Q: What is the target?

A: It is the excreted virulence factor EspC from Saccharopolyspora shandongensis, or possibly one domain of it.

Q: And the site?

A: A largely helical surface, met by two helices of an 88-residue minibinder. All structures and outcomes here are computed, not measured.

Q: The target sequence is: MSALERVLADVDAALMGISTGQQGIVHAQECLDEAGRPDGLGMLLGSRDEGALHALECADRAANELVRLHQMLSKIHDAVTPVAPVDQRKAGRRSKTVDW

The starting binder is: MMREFLESHERTVKLLLEFLDAIDNEEVIENAKKAIDFHMDAFDSILEGLKGVASEEIIEEMEELKEELREEFEEVKERVRERRRRRR

Folding the sequences together gives this model.
């Protein structure tokens, strides 16, 4: 394998790992949303119990952090994506991108 | 960018662990554990993908953080398991 081919393979692996990770973050968000449904955290909303209020705060903060993580992964993905025009023919000449 | 990402990952997992440690509802506990599992698996996928492009220093930091958070996750799961046993 040439040095160039090795670099391109490493970039592809990184993009795949980041994309898979983003899918995992979306799944984590879905699980946290399910935990917050009325049967779960909704029963706690009327509580003045200090432990229940703490749990609600942690869930809210975690949900916000997951959104932020998803955004950071998009930025990392973009930073890894090559923008050099030299090999653009292989990646974008074709109609995987179709119209837009 | 990578330091900020690692800090955010650590904060997120620790928040999820605090959430898991504070709840008693069986369904909520199971969903919280799933959320943490997906998050940890996501980090592992990113770590594996970055091995060819990230510096050895960054990879070592990611591996250390992964090990640390896994230990904390196991500790919290054990506390939750013991807490539920005592309530039966």
């Amino acid at each position: 394998m040439s040095a160039l081919e090795r670099v391109l393979a490493d970039v592809d692996a990184a993009l795949m790992g980041i994309s898979t990770g983003q899918q995992g973050i979306v799944h984590a968000q879905e699980c946290l949303d399910e935990a917050g449904r009325p049967d779960g955290l909704g029963m706690l909303l009327g509580s003045r119990d200090e432990g229940a209020l703490h749990a609600l705060e942690c869930a809210d903060r975690a949900a916000n952090e997951l959104v932020r993580l998803h955004q950071m992964l998009s930025k990392i993905h973009d930073a890894v994506t090559p923008v050099a025009p030299v090999d653009q023919r292989k990646a974008g000449r074709r109609s995987k991108t179709v119209d837009w | 960018m990578m330091r900020e990402f690692l800090e955010s990952h650590e904060r997120t997992v620790k928040l999820l662990l605090e959430f898991l440690d504070a709840i008693d509802n069986e369904e909520v506990i199971e969903n919280a554990k799933k959320a943490i599992d997906f998050h940890m698996d996501a980090f592992d996928s990113i770590l594996e993908g970055l091995k060819g492009v990230a510096s050895e220093e960054i990879i070592e930091e990611m591996e250390e953080l992964k090990e640390e958070l896994r230990e904390e996750f196991e500790e919290v799961k054990e506390r939750v398991r013991e807490r539920r046993r005592r309530r039966r």

Each trial alters the best design so far, the template. Trial 1 changes L to I at position 16, which contacts target L32 and A62, and L to K at position 50, which grazes target A14 and I18. Is the variant worse at binding than the template?

A: Yes, it is predicted to be far worse, with no reliable placement on the target. A charge in a nonpolar patch or a branched side chain in the helix could be responsible.

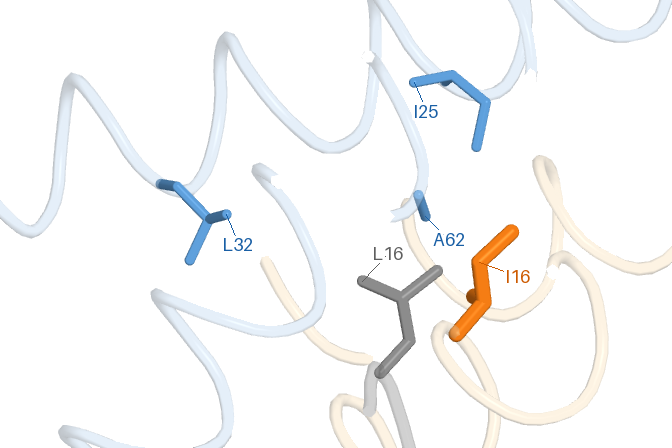
L to I at position 16 near target I25, L32 and A62, with the old side chain gray, the new one orange and the target blue. In every panel, a dashed line is a polar contact in that particular model; only those that persist from model to model count as bonds in the text.

Q: Trial 2 changes E to Y at position 4, salt-bridged to target R68, and S to G at position 45, against target T20. Say what this does to the interaction.

A: It loosens the predicted interaction drastically, leaving no dependable complex. Glycine may destabilize the helix, or tyrosine may fit poorly.

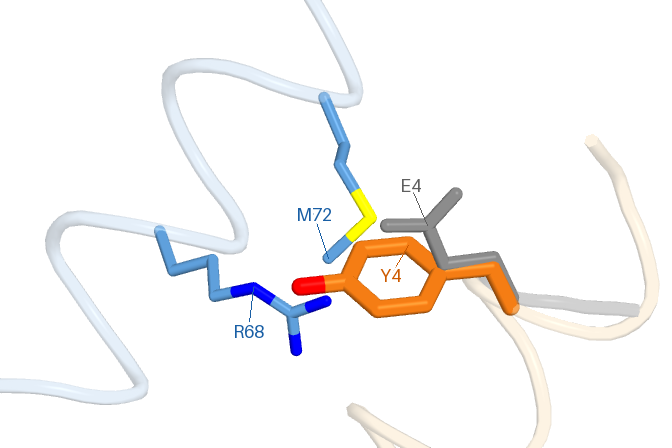
E to Y at position 4, overlaid on the template's pose, with target R68 and M72.

Q: Trial 3 changes L to A at position 15, against target R61 and A62, and A to L at position 42, against target G21, G24 and I25. Does the variant bind less well?

A: Yes, far less well in the prediction, which finds no convincing arrangement. Glycines let helices approach closely, so leucine may not fit at 42, though shrinking 15 could also matter.

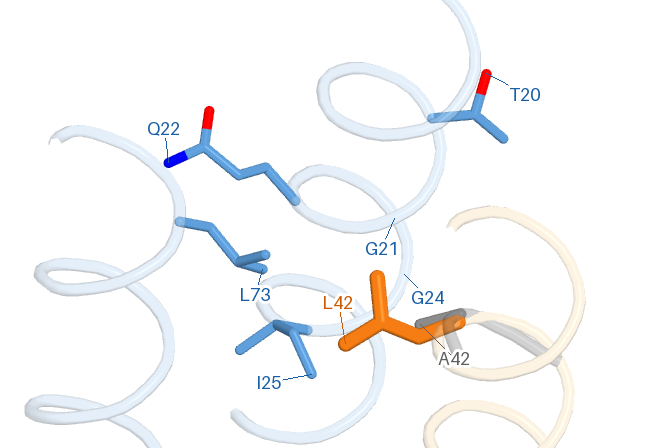
A to L at position 42, overlaid on the template's pose, with target G21, G24 and I25.

Q: Trial 4 changes E to R at position 18, which touches target C58. Is this worse at binding?

A: Yes, it is predicted to be much worse, and its placement is uncertain. Reversing the charge may bring repulsion from nearby target R61.

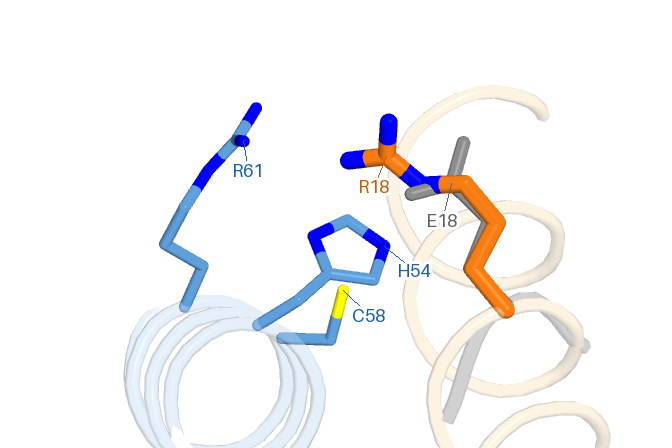
E to R at position 18, overlaid on the template's pose, with target H54, C58 and R61.

Q: Trial 5 changes N to R at position 31, against target E34 and A35, and A to R at position 42, facing target G21, G24 and I25. What happens to the interaction?

A: It loosens greatly in the prediction, with no trustworthy complex. Crowding at 42 is again plausible, though neither change is isolated.

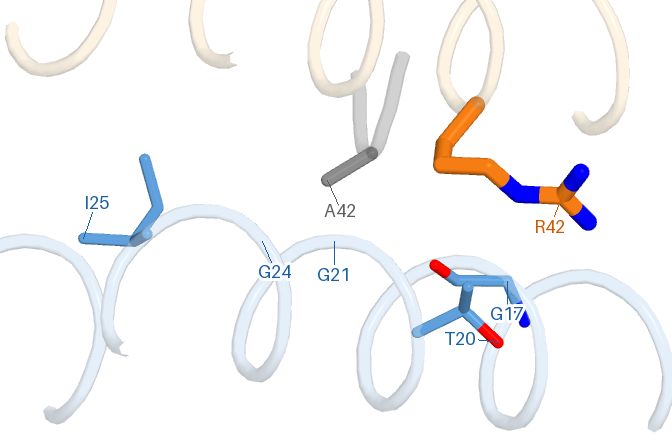
A to R at position 42, with target G21, G24 and I25.

Q: Trial 6 changes L to M at position 16, against target L32 and A62, and L to M at position 50, grazing target A14 and I18. Does it bind less well?

A: No, it is predicted to bind better and becomes the template. Binder M16 only brushes target A62, while M50 settles against target I18. Flexible, nonpolar methionine may fit more easily, but either change could supply the gain.

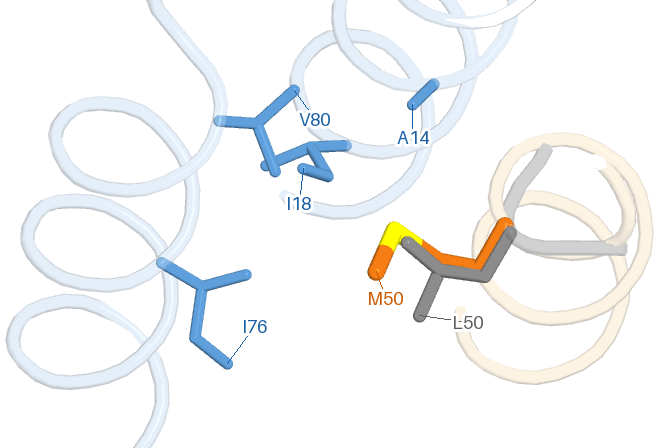
L to M at position 50, with target A14, I18, I76 and V80.

Q: Trial 7 changes V to S at position 28, which touches target A35 and G40. Is the variant worse at binding?

A: No, it is predicted to be far better, and it is the new template. Binder S28 rests against target A35 and hydrogen-bonds to its backbone. The smaller side chain probably relieves crowding, so the bond need not be the cause.

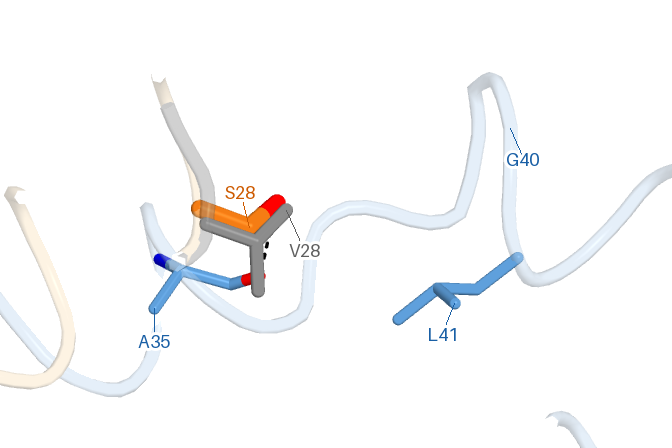
V to S at position 28, with target A35, G40 and L41.

Q: Trial 8 changes H to F at position 39, against target I25 and L66, and M to Y at position 50, against target I18 and W100. Say what this does to the interaction.

A: It loosens the predicted interaction. Binder F39 adds target L69 and Y50 adds target A14, but binder M1 loses target K75, and binder M2 and F5 lose target I76. The larger rings may lever the start of the first helix away.

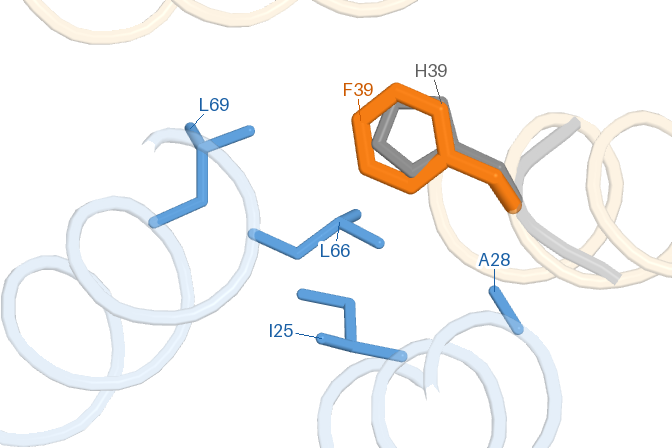
H to F at position 39, with target I25, A28, L66 and L69.

Q: Trial 9 changes E to Q at position 4, salt-bridged to target R68 and touching M72, and V to M at position 53, against target D10 and A14. Does it bind less well?

A: No, predicted binding is about equal, and the template stays. Binder Q4 loses the salt bridge, M53 additionally reaches target V11 and V80, and M50 gains target A14. Either the bridge matters little or the gains offset its loss.

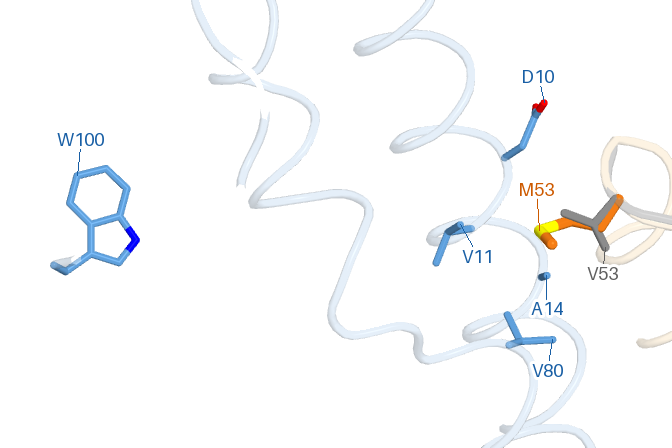
V to M at position 53, with target D10, V11, A14, V80 and W100.

Q: Trial 10 changes A to P at position 22, against target A55, and F to Y at position 38, against target H27, A28 and C31. Is this worse at binding?

A: No, they are comparable in the prediction, and neither change is kept. Binder P22 only skims target A55, while Y38 keeps the same partners. Proline is perhaps tolerated because the helix ends there.

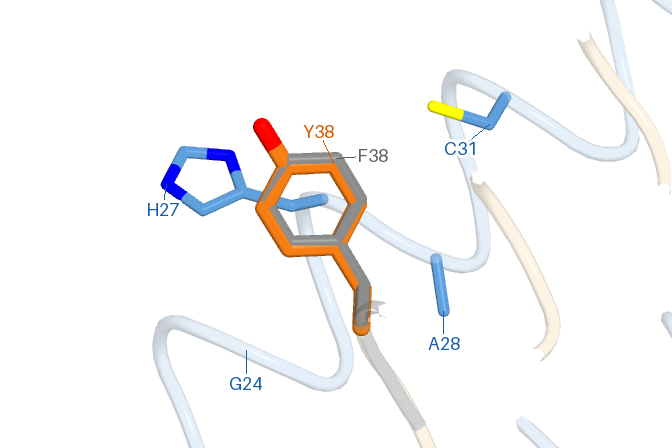
F to Y at position 38, with target G24, H27, A28 and C31.

Q: Trial 11 changes only F to Y at position 38, against target H27, A28 and C31. What does that do?

A: Nothing notable; the predicted interaction holds, and the template stays. The contacts are the same, suggesting that the ring does the work and the hydroxyl adds little.

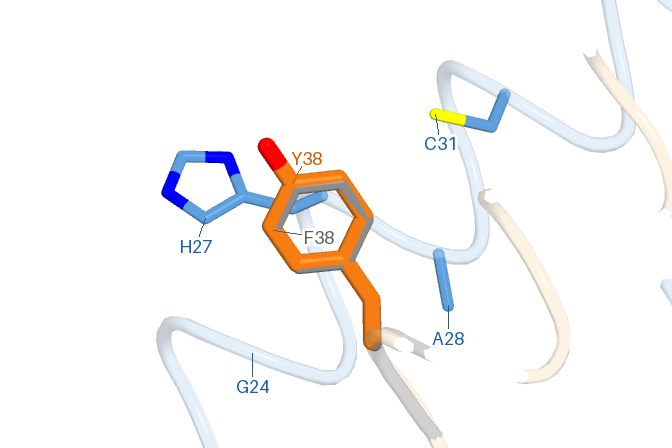
F to Y at position 38, beside target G24, H27, A28 and C31.

Q: Trial 12 changes S to V at position 28, hydrogen-bonded to target A35, and F to Y at position 38, against target H27, A28 and C31. Does it bind less well?

A: Yes, far less well by prediction. Binder V28 still touches target A35 but lacks the bond, and Y38 keeps its partners. Since tyrosine alone is neutral, valine is the likely cause, perhaps through its branched bulk.

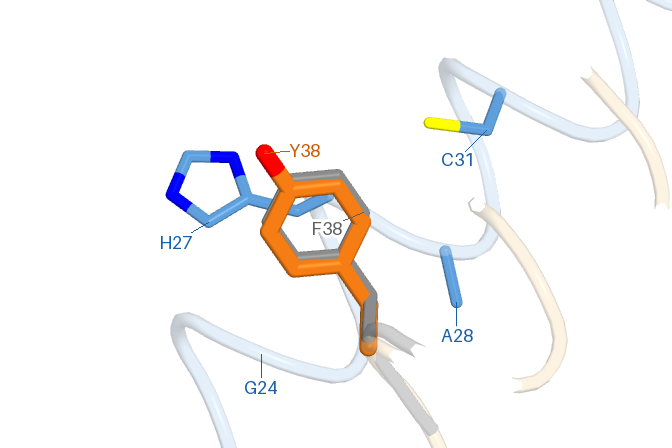
F to Y at position 38, near target G24, H27, A28 and C31.

Q: Trial 13 changes H to D at position 39, against target I25 and L66, and I to V at position 46, against target G21 and L73. Is the variant worse at binding?

A: No, it is predicted to be better and becomes the template. Binder D39 lightly touches target I25, A28, L66 and L69, V46 keeps target L73, and R11 gains contact with target E65. Smaller side chains may let the helices settle, though the contacts don't explain why aspartate suits such nonpolar surroundings.

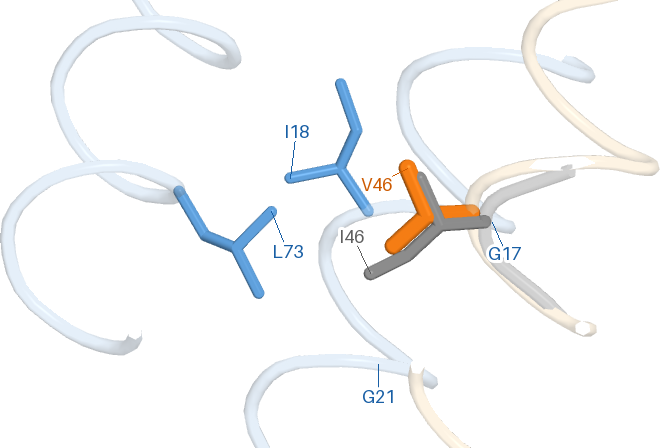
I to V at position 46, with target G17, I18, G21 and L73.

Q: Trial 14 changes F to S at position 5, against target L69, M72, L73 and I76, and F to W at position 19, against target L32, A35, A55 and A59. Say what happens to the interaction.

A: It loosens in the prediction. Binder S5 hardly reaches that patch, and binder S8 loses its hydrogen bond to target E65. Binder W19 adds target C58, and other contacts shift along the helix. Losing the ring at 5 is a plausible cause, but tryptophan may contribute.

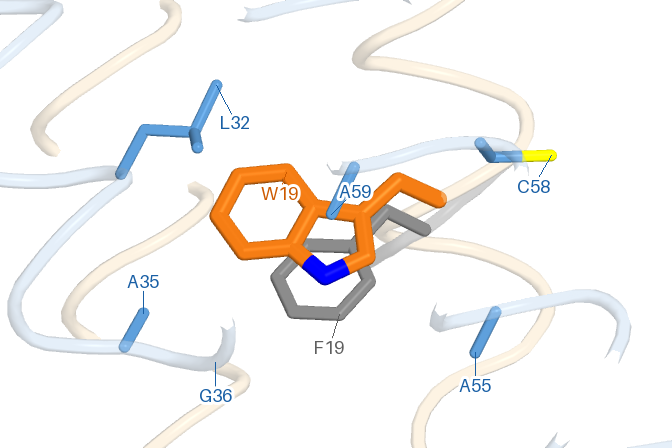
F to W at position 19, with target L32, A35, A55, C58 and A59.

Q: Trial 15 changes A to K at position 32, which just brushes target A35. Does it bind less well?

A: Yes, it is predicted to bind far less well, with no credible placement. A long, charged side chain probably finds no room there.

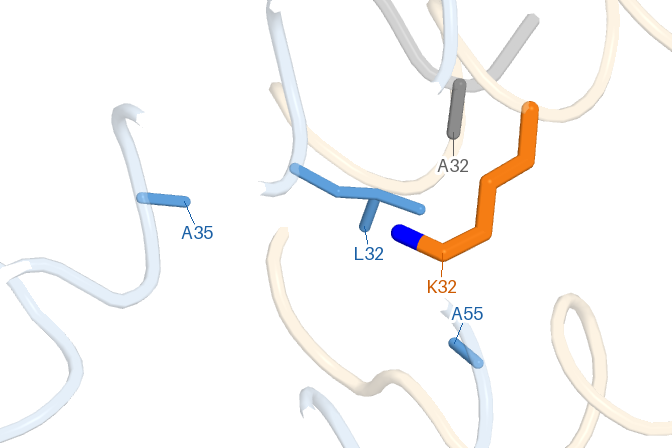
A to K at position 32, with target L32, A35 and A55.

Q: Trial 16 changes E to R at position 4, now only grazing target M72, and I to H at position 23, a loop residue brushing target A55. Is this worse at binding?

A: Yes, far worse in the prediction, with no reliable complex. Such light contacts explain little, but arginine might repel target R68, or histidine might disturb the loop.

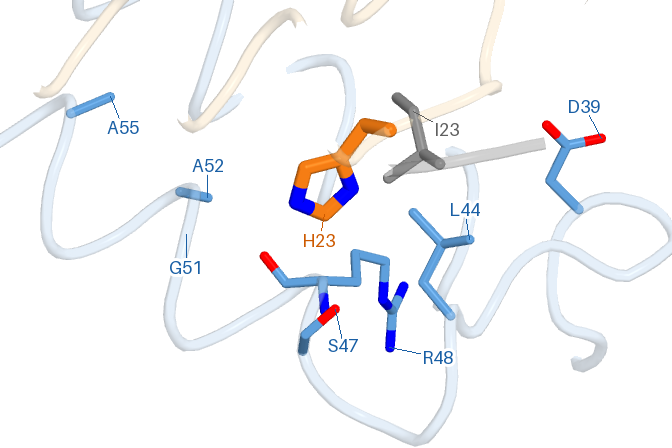
I to H at position 23, with target residues including L44, A52 and A55.

Q: Trial 17 changes N to F at position 31, against target E34 and A35, and D to E at position 37, which has no steady target contact. What does this do to the interaction?

A: Nothing notable; it is predicted to hold, and the template stays. Binder F31 adds target C31, and E37 still has no steady partner. Both positions may be exposed enough to accept these changes.

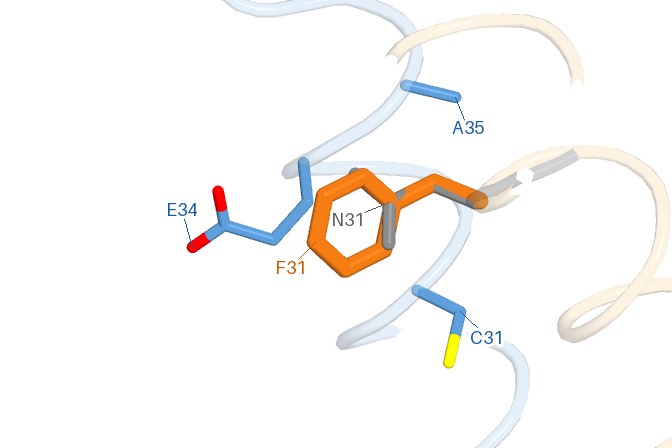
N to F at position 31, with target C31, E34 and A35.

Q: Trial 18 changes S to A at position 28, hydrogen-bonded to target A35, and F to Y at position 38, against target H27, A28 and C31. Does it bind less well?

A: No, it is predicted to bind about as well, and the template stays. Binder Y38 keeps its partners, and A28 touches target A35 without the hydrogen bond. Small size therefore seems to be what matters at 28.

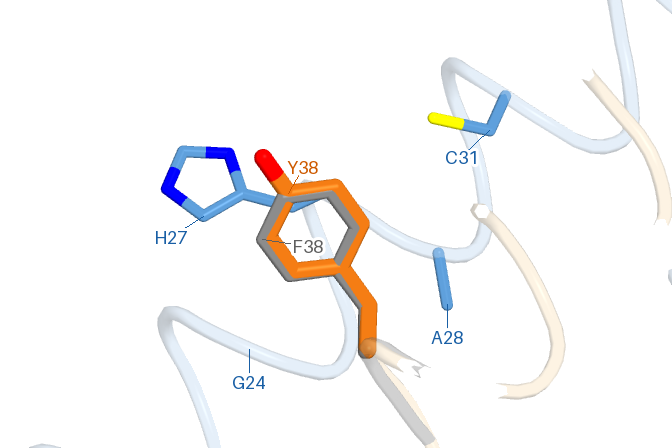
F to Y at position 38, alongside target G24, H27, A28 and C31.

Q: Which design is best overall?

A: The one from trial 13: MMREFLESHERTVKLMLEFLDAIDNEESIENAKKAIDFDMDAFDSVLEGMKGVASEEIIEEMEELKEELREEFEEVKERVRERRRRRR

It carries L to M at positions 16 and 50, V to S at position 28, H to D at position 39 and I to V at position 46. Its interface is confidently modelled, and it is predicted to bind far better than the start.

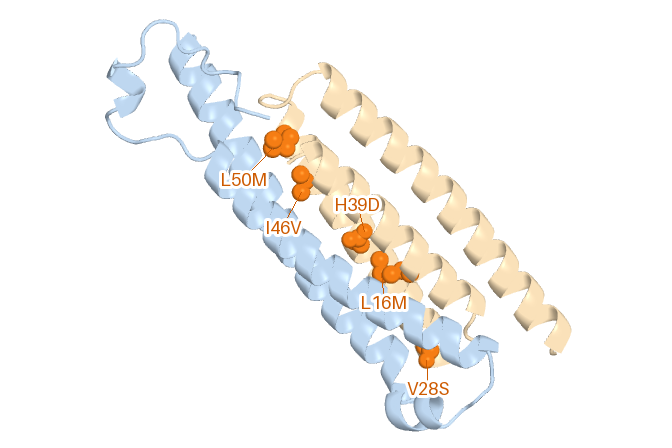
The final complex, with the target pale blue, the binder pale orange and the changed side chains as orange spheres.

Q: What does this target want from a binder?

A: The predictions favor a close fit. Binder F5 covers the patch around target L69 and I76, F19 meets target L32 and A59, and F or Y at 38 lies against target H27 and C31. Binder S8 and R11 pair with target E65, and E18 hydrogen-bonds to target H54.

Between these anchors, the predictions favor small side chains: S or A at 28, A at 32, and probably A at 42. Methionines at 16 and 50 help as a pair, as do D39 and V46.

They disfavor valine at 28, arginine at 18 and lysine at 32. Less certainly, since these come in paired changes, avoid bulk at 42, aromatic rings at 39 and 50 together, and losing the ring at 5. Extra contacts alone do not ensure better predicted binding.